Interviewer: A lysine on a strand of our target, molybdopterin-guanine dinucleotide biosynthesis protein B from Pseudomonadota, meets both greasy and acidic side chains from the middle helix of a 75-residue minibinder.

The target sequence is MAPPVFGIAGWKNAGKTTLTTRLIADFAARGLRVAAVKHSHHAAMAGGPGTDSARHRAAGAAASALVWPGGWMLDGMRRGASEPMLDEVLAALPACDLVLVEGYKGAPHDKIETRRADQPDPRRLEGTVPGVVAVVADHAVETALPRFHSDDIAAIAGFILERTGLRLP

The starting binder is GIEELYEAFEAEVDRQILRKYPNPDEEEKHVLGLLFFLDFSEFLDRVSDGEDVPAVLNERVSSAKASFESFLANK

Computed backbone of the complex, before any changes:
Amino acid sequence: MAPPVFGIAGWKNAGKTTLTTRLIADFAARGLRVAAVKHSHHAAMAGGPGTDSARHRAAGAAASALVWPGGWMLDGMRRGASEPMLDEVLAALPACDLVLVEGYKGAPHDKIETRRADQPDPRRLEGTVPGVVAVVADHAVETALPRFHSDDIAAIAGFILERTGLRLP
Amino acid sequence: GIEELYEAFEAEVDRQILRKYPNPDEEEKHVLGLLFFLDFSEFLDRVSDGEDVPAVLNERVSSAKASFESFLANK
Repeated sequence: MAPPVFGIAGWKNAGKTTLTTRLIADFAARGLRVAAVKHSHHAAMAGGPGTDSARHRAAGAAASALVWPGGWMLDGMRRGASEPMLDEVLAALPACDLVLVEGYKGAPHDKIETRRADQPDPRRLEGTVPGVVAVVADHAVETALPRFHSDDIAAIAGFILERTGLRLP
Repeated sequence: GIEELYEAFEAEVDRQILRKYPNPDEEEKHVLGLLFFLDFSEFLDRVSDGEDVPAVLNERVSSAKASFESFLANK
């Protein structure tokens, strides 16, 4: 069975990564195996620069893997194609209990919109993209959706568990 | 380049996190790996947008440290 998918979305510097990493820490502490997917605009970030993976891509490899005592990394390349759809990325993930997706705001999965008072872009995702089910902000906001303060990680994690139907062991 | 930024980020993780928590177990390594992946990607995004490298580096690694410490405290 595919694990539940839940999103963290927002405009630039809206606090997405801070919330995602805090939620990973919370869910992992509860004993869940969490996977993370992040949409990035930097096409060549996988594998890091100067790595064997980068050299393999430059030579035309479709994929490469780096293996070391503490883990491994897999890097793939799609020649001449648009970036992969979220469904393709999800199908490639190892077994886990929950997938947190940072970005992919146009995809239909349930997601929280993050907002910060000092973010550069004042636009809102609520009402403009599918699946926004709550707002997380460091300041007072007007919304008809459930609202959480950015620091209330336990409440946000609880909301996500309720929305996804995921039960803790 | 990106290689220099990766090395800087890795060094800062060593300095702020691994110096204080030098022997993570397998679960802790997994959590650190996810934090590193997400915070390094965000660091690159913000540096590519022209933000000050030392400031963003410290901000993202400090945030990763706080998340890791929360994991350790609550597991």

How are the designs judged?

Designer: All structures and outcomes are computed rather than measured, with each effect drawn from comparing predicted interfaces.

Interviewer: That lysine is target K38. Binder E42 forms a salt bridge with it and hydrogen-bonds to target T17, but sits near the target's acidic E102. The binder's terminal K75 touches target A29. Is binding lost with E42D/K75R?

Designer: No, predicted binding improves, making this design the incumbent, the one we build on. D42 still touches target T17, R75 keeps target A29, and binder D45 takes over the salt bridge. Less repulsion from target E102 may help, but the two mutations are not separated here.

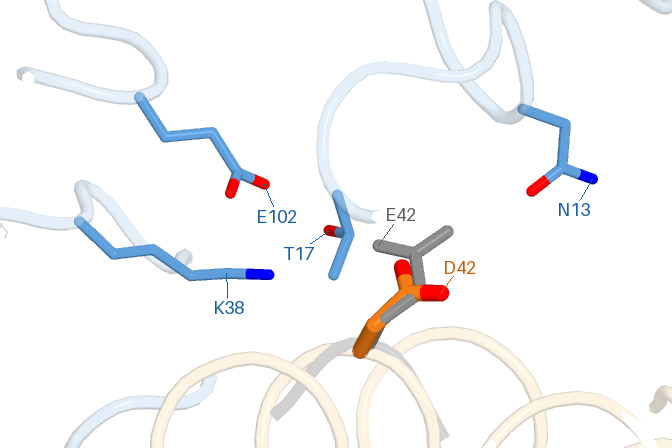
E42D beside target T17, K38 and E102, with the old side chain gray, the new one orange and target residues blue. Throughout, dashed lines are the polar contacts of just the one model drawn; a bond that most other predictions lack is treated as absent in the text.

Interviewer: S63, on the binder's third helix, only grazes target T18 and T21. Does S63N reduce affinity?

Designer: No, modelled affinity increases, and the mutation is kept. N63 rests against target T18 and hydrogen-bonds to target T21 and R22. The longer amide probably reaches polar partners that serine cannot.

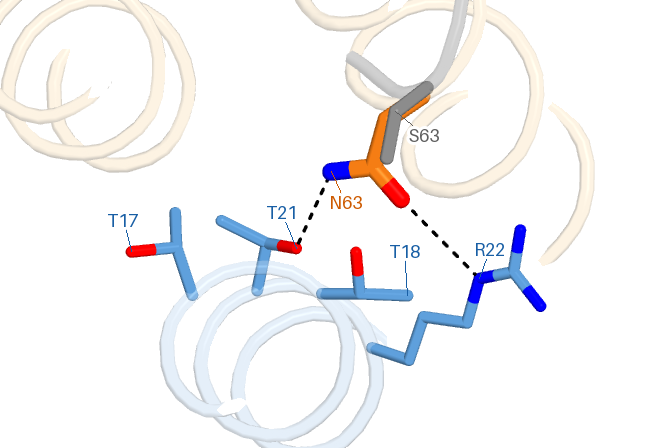
S63N with target T18, T21 and R22.

Interviewer: On the middle helix, D42 touches target T17, while D45 pairs with target K38 and leans on target H42. Tell me what D42T/D45G does to affinity.

Designer: It lowers predicted affinity sharply. T42 hydrogen-bonds to target T17 and K38, but G45 loses the salt bridge, and binder L44 leaves target M45. Removing both acids probably leaves the lysine's charge unanswered, and glycine may also loosen the helix.

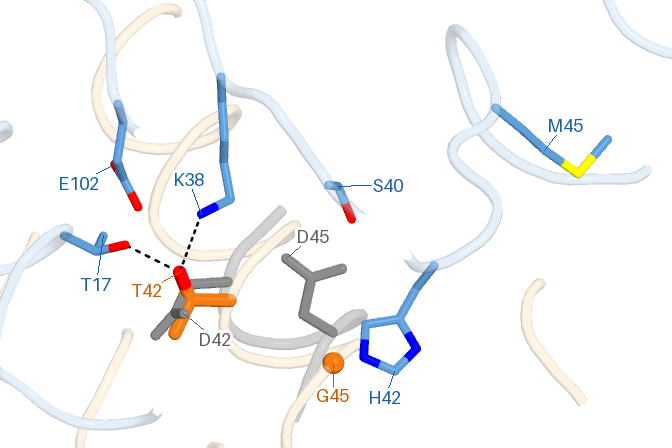
D42T/D45G with target T17, K38, H42 and M45.

Interviewer: R60, on the third helix, hydrogen-bonds to target T18. Is R60N tolerated without loss of affinity?

Designer: Yes, computed affinity is about unchanged, so the incumbent stays. N60 finds no lasting partner, and binder E51 loses its hydrogen bond to target N13, while binder S67 gains contact with target T21. The arginine's bond appears dispensable.

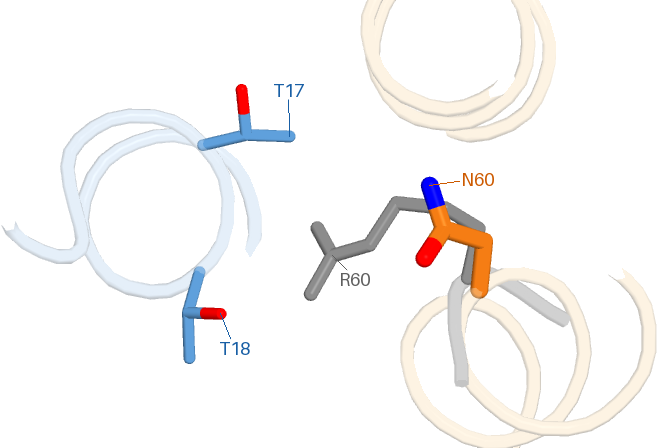
R60N near target T17 and T18.

Interviewer: The binder's L38, on the middle helix, nestles among target T20, T21, A36 and K38. Its loop residue E51 bonds to target N13. Is binding lost with L38Y/E51H?

Designer: Yes, predicted binding declines steeply. Y38 additionally reaches target I24 and E102 and hydrogen-bonds to the backbone of target V37, while H51 hardly meets target N13. Tyrosine may be too bulky or polar here despite its added contacts, though H51 could share the blame.

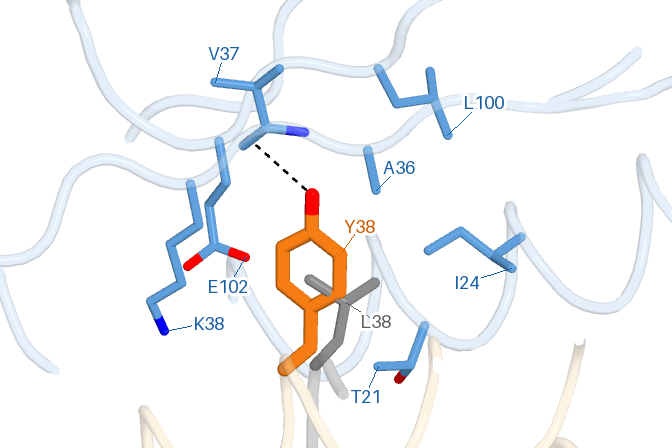
L38Y among target T21, I24, V37, K38 and E102.

Interviewer: Early in the middle helix, E27 just brushes target A28, and H30 skims target V34 and G70. Does E27Q/H30R reduce affinity?

Designer: No, affinity is predicted to increase, and this becomes the incumbent. Q27 hydrogen-bonds to the backbone of target A28. R30 lies against target A61, and their backbones form a hydrogen bond. Binder L34 and F37 also gain contacts. Closer seating of the helix may outweigh placing R30 near the target's positive R33, but neither mutation can be credited alone.

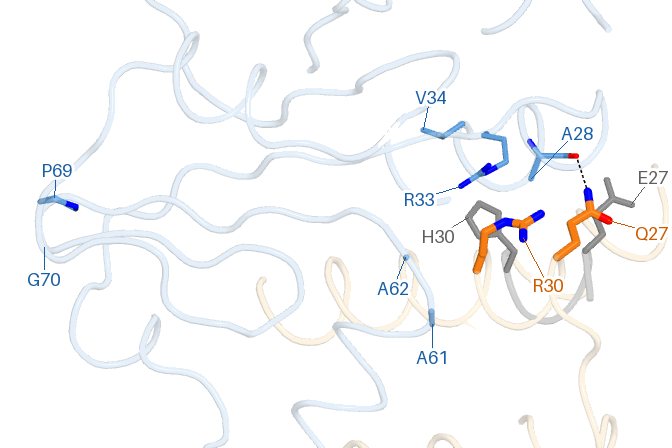
E27Q/H30R with target A28, R33, V34 and A61.

Interviewer: E10, on the first helix, forms a salt bridge with target R57, and binder L38 now touches target T20, T21 and K38. What does E10R/L38E do to affinity?

Designer: Expected affinity falls drastically. No reliable bound arrangement emerges, so there are no new contacts to read. Burying a carboxylate in the leucine's place is probably costly, and R10 could repel target R57.

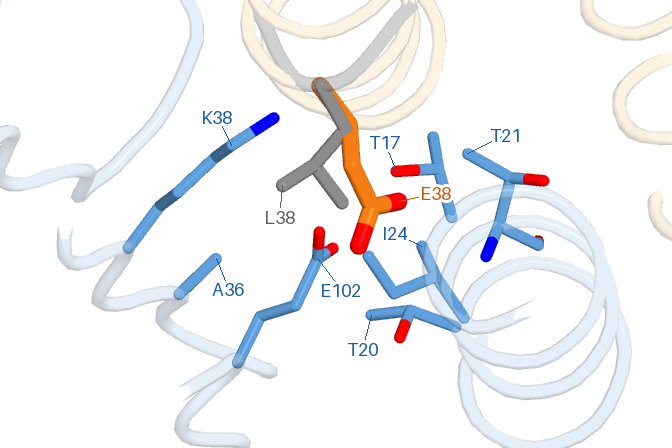
L38E, with the variant laid onto the earlier design's pose, near target T20, T21 and K38.

Interviewer: Take that salt bridge to target R57 alone. Is E10L tolerated without loss of affinity?

Designer: Yes, modelled affinity holds, though the incumbent remains. L10 touches target T51 instead, which suggests the charge pair is not essential.

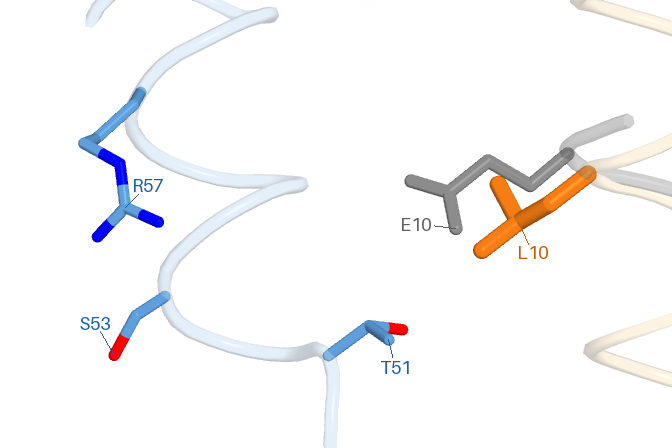
E10L with target T51, S53 and R57.

Interviewer: The binder's terminal R75 rests on target A29. Is binding lost on reverting it with R75K?

Designer: No, predicted binding is preserved, and the incumbent keeps R75. Lysine touches the same alanine. Either long side chain seems adequate, which points to E42D as the likelier source of their shared gain.

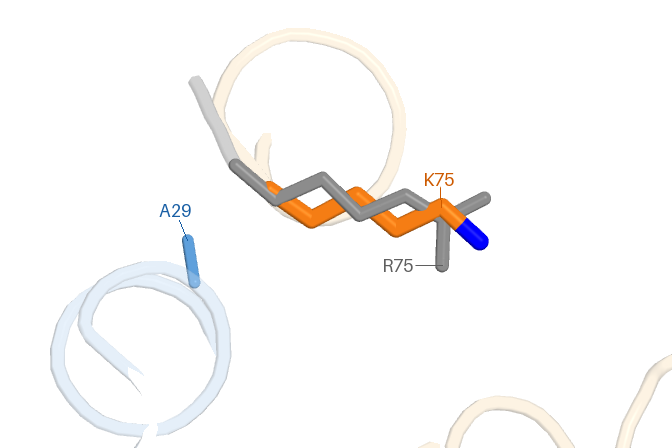
R75K beside target A29.

Interviewer: L34, on the middle helix, sits against target I24, V34 and A62, while binder R60 bonds to target T18. Does L34K/R60S reduce affinity?

Designer: Yes, computed affinity drops greatly, and the binder cannot be placed with confidence. Since R60N is tolerated, the main suspect is L34K, which would push a charge into a hydrophobic patch.

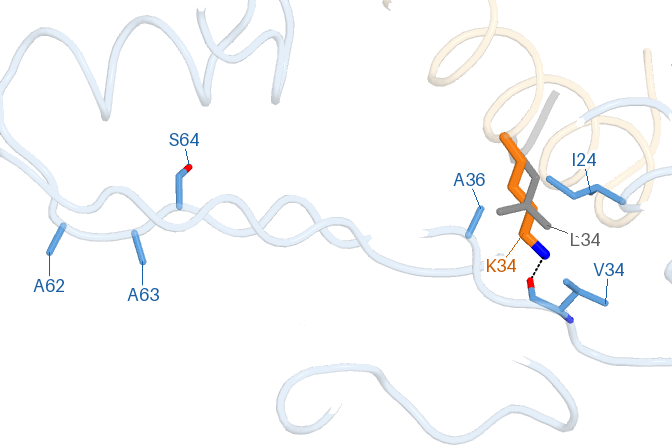
L34K with target I24, V34 and A62.

Interviewer: D39, also on the middle helix, scarcely reaches target T17 and T21. Tell me what D39L does to affinity.

Designer: It lowers predicted affinity, so D39 stays. L39 settles against both threonines, but binder N63 loses its contact with target T18 and its hydrogen bond to target T21. The leucine seems to displace a more useful polar interaction.

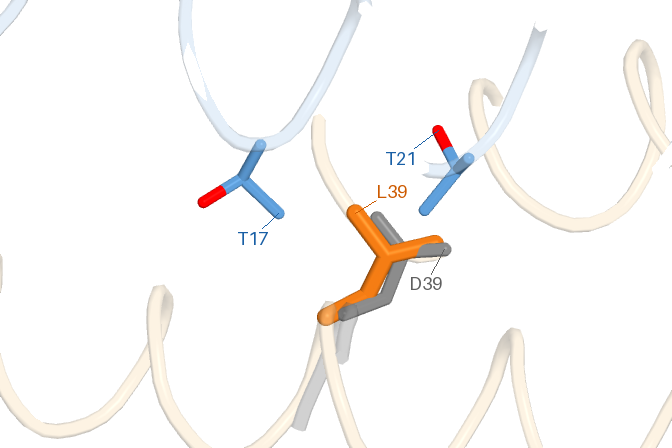
D39L beside target T17 and T21.

Interviewer: L18, on the first helix, has no consistent target contact. D49, late in the middle helix, forms a salt bridge with target K12. Is L18R/D49Y tolerated?

Designer: Yes, with expected affinity about level and the incumbent unchanged. R18 also lacks a partner, while Y49 lies against target K12 without the charge pairing. Aromatic contact may compensate, or this outlying bridge may contribute little.

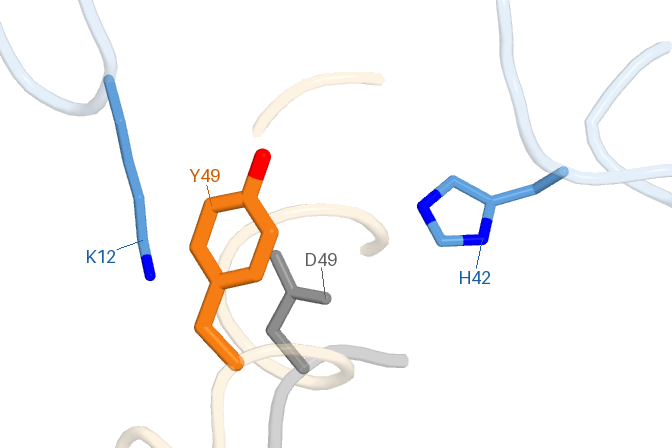
D49Y with target K12 and H42.

Interviewer: On the first helix, Y6 touches target P49 and A54, and E10 pairs with target R57. Is binding lost with Y6Q/E10D?

Designer: No, modelled binding is much the same, and the incumbent stands. Q6 makes only glancing contacts, while D10 keeps the salt bridge and touches target S53. The aromatic ring appears unnecessary.

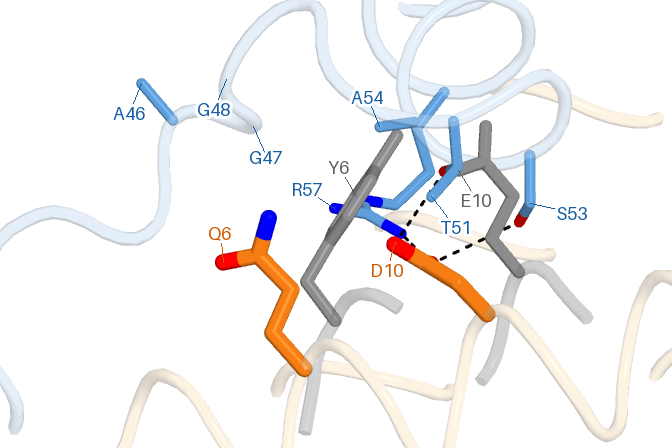
Y6Q/E10D with target S53, A54 and R57.

Interviewer: F37, on the middle helix, covers target A36, K38, S64, A65 and L66, and binder D42 touches target T17. Does F37M/D42E reduce affinity?

Designer: No, predicted affinity seems steady, and neither mutation is adopted. M37 retains target A36, S64 and L66. E42 reclaims target K38 from binder D45 and again approaches target E102. Either acid can apparently serve the lysine, so any advantage of D42 may depend on its surroundings.

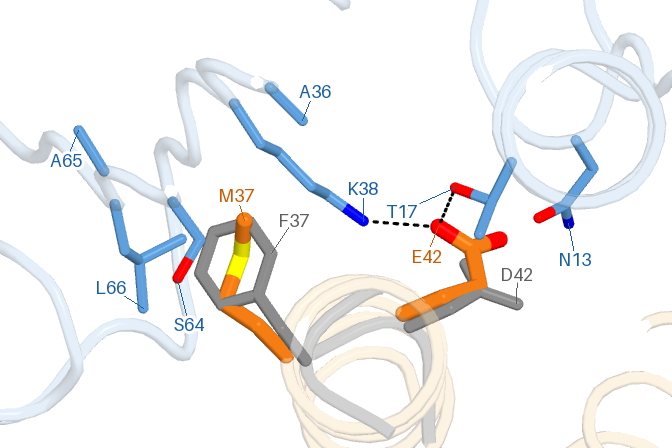
F37M/D42E with target T17, A36, K38, S64 and L66.

Interviewer: Starting again from E10 paired with target R57 and F37 spread over the target's strands, what does E10F/F37M do to affinity?

Designer: It leaves computed affinity about unchanged. F10 makes no stable contact, M37 again touches target A36, S64 and L66, and binder L34 adds target A35, A36 and S64. Methionine and the neighbouring leucine plausibly make up for the missing ring.

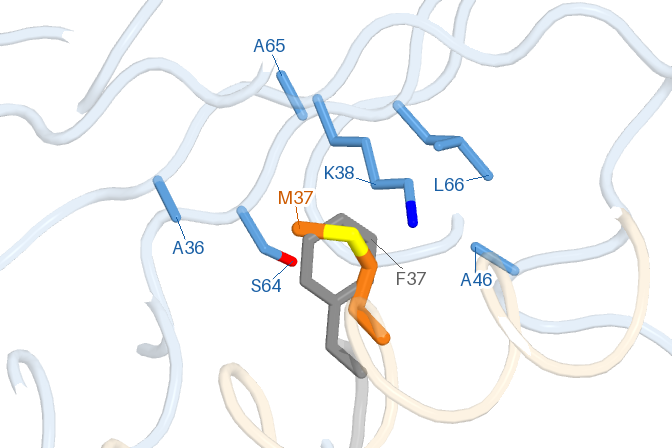
F37M with target A36, K38, S64 and L66.

Interviewer: Which design comes out best overall?

Designer: The incumbent, carrying E27Q/H30R/E42D/S63N/K75R. Its interface is modelled with confidence, and it is predicted to bind far better than the start.

Its sequence is GIEELYEAFEAEVDRQILRKYPNPDEQEKRVLGLLFFLDFSDFLDRVSDGEDVPAVLNERVSNAKASFESFLANR

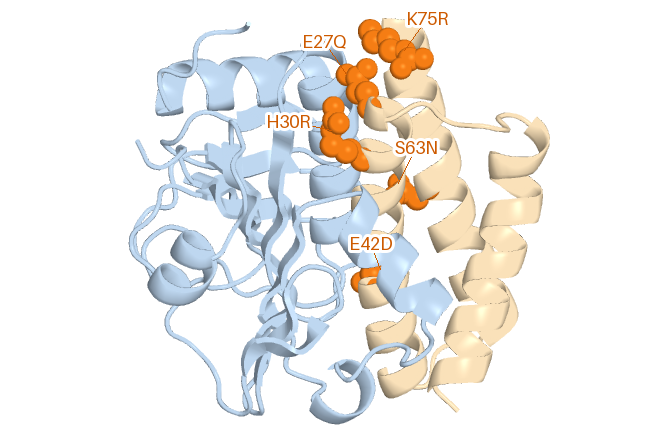
The final complex, with the target pale blue, the binder pale orange and side chains that differ from the start as orange spheres.

Interviewer: What does this target want from a binder?

Designer: The predictions favor a middle helix with a hydrophobic face: leucines at binder positions 34 and 38, and phenylalanine or methionine at 37. Beside it, they favor an acid at 42 or 45 pairing with target K38. Asparagine at 63 suits the target's threonines, and Q27 with R30 appears to seat the start of the middle helix. Binder positions 6, 10, 49, 60 and 75 accept at least some substitutions.

They disfavor leucine at 39, where it seems to disturb binder N63. They also argue against charge at 34 or 38, tyrosine at 38, and removing both acids near target K38, though each of those warnings rests on paired mutations.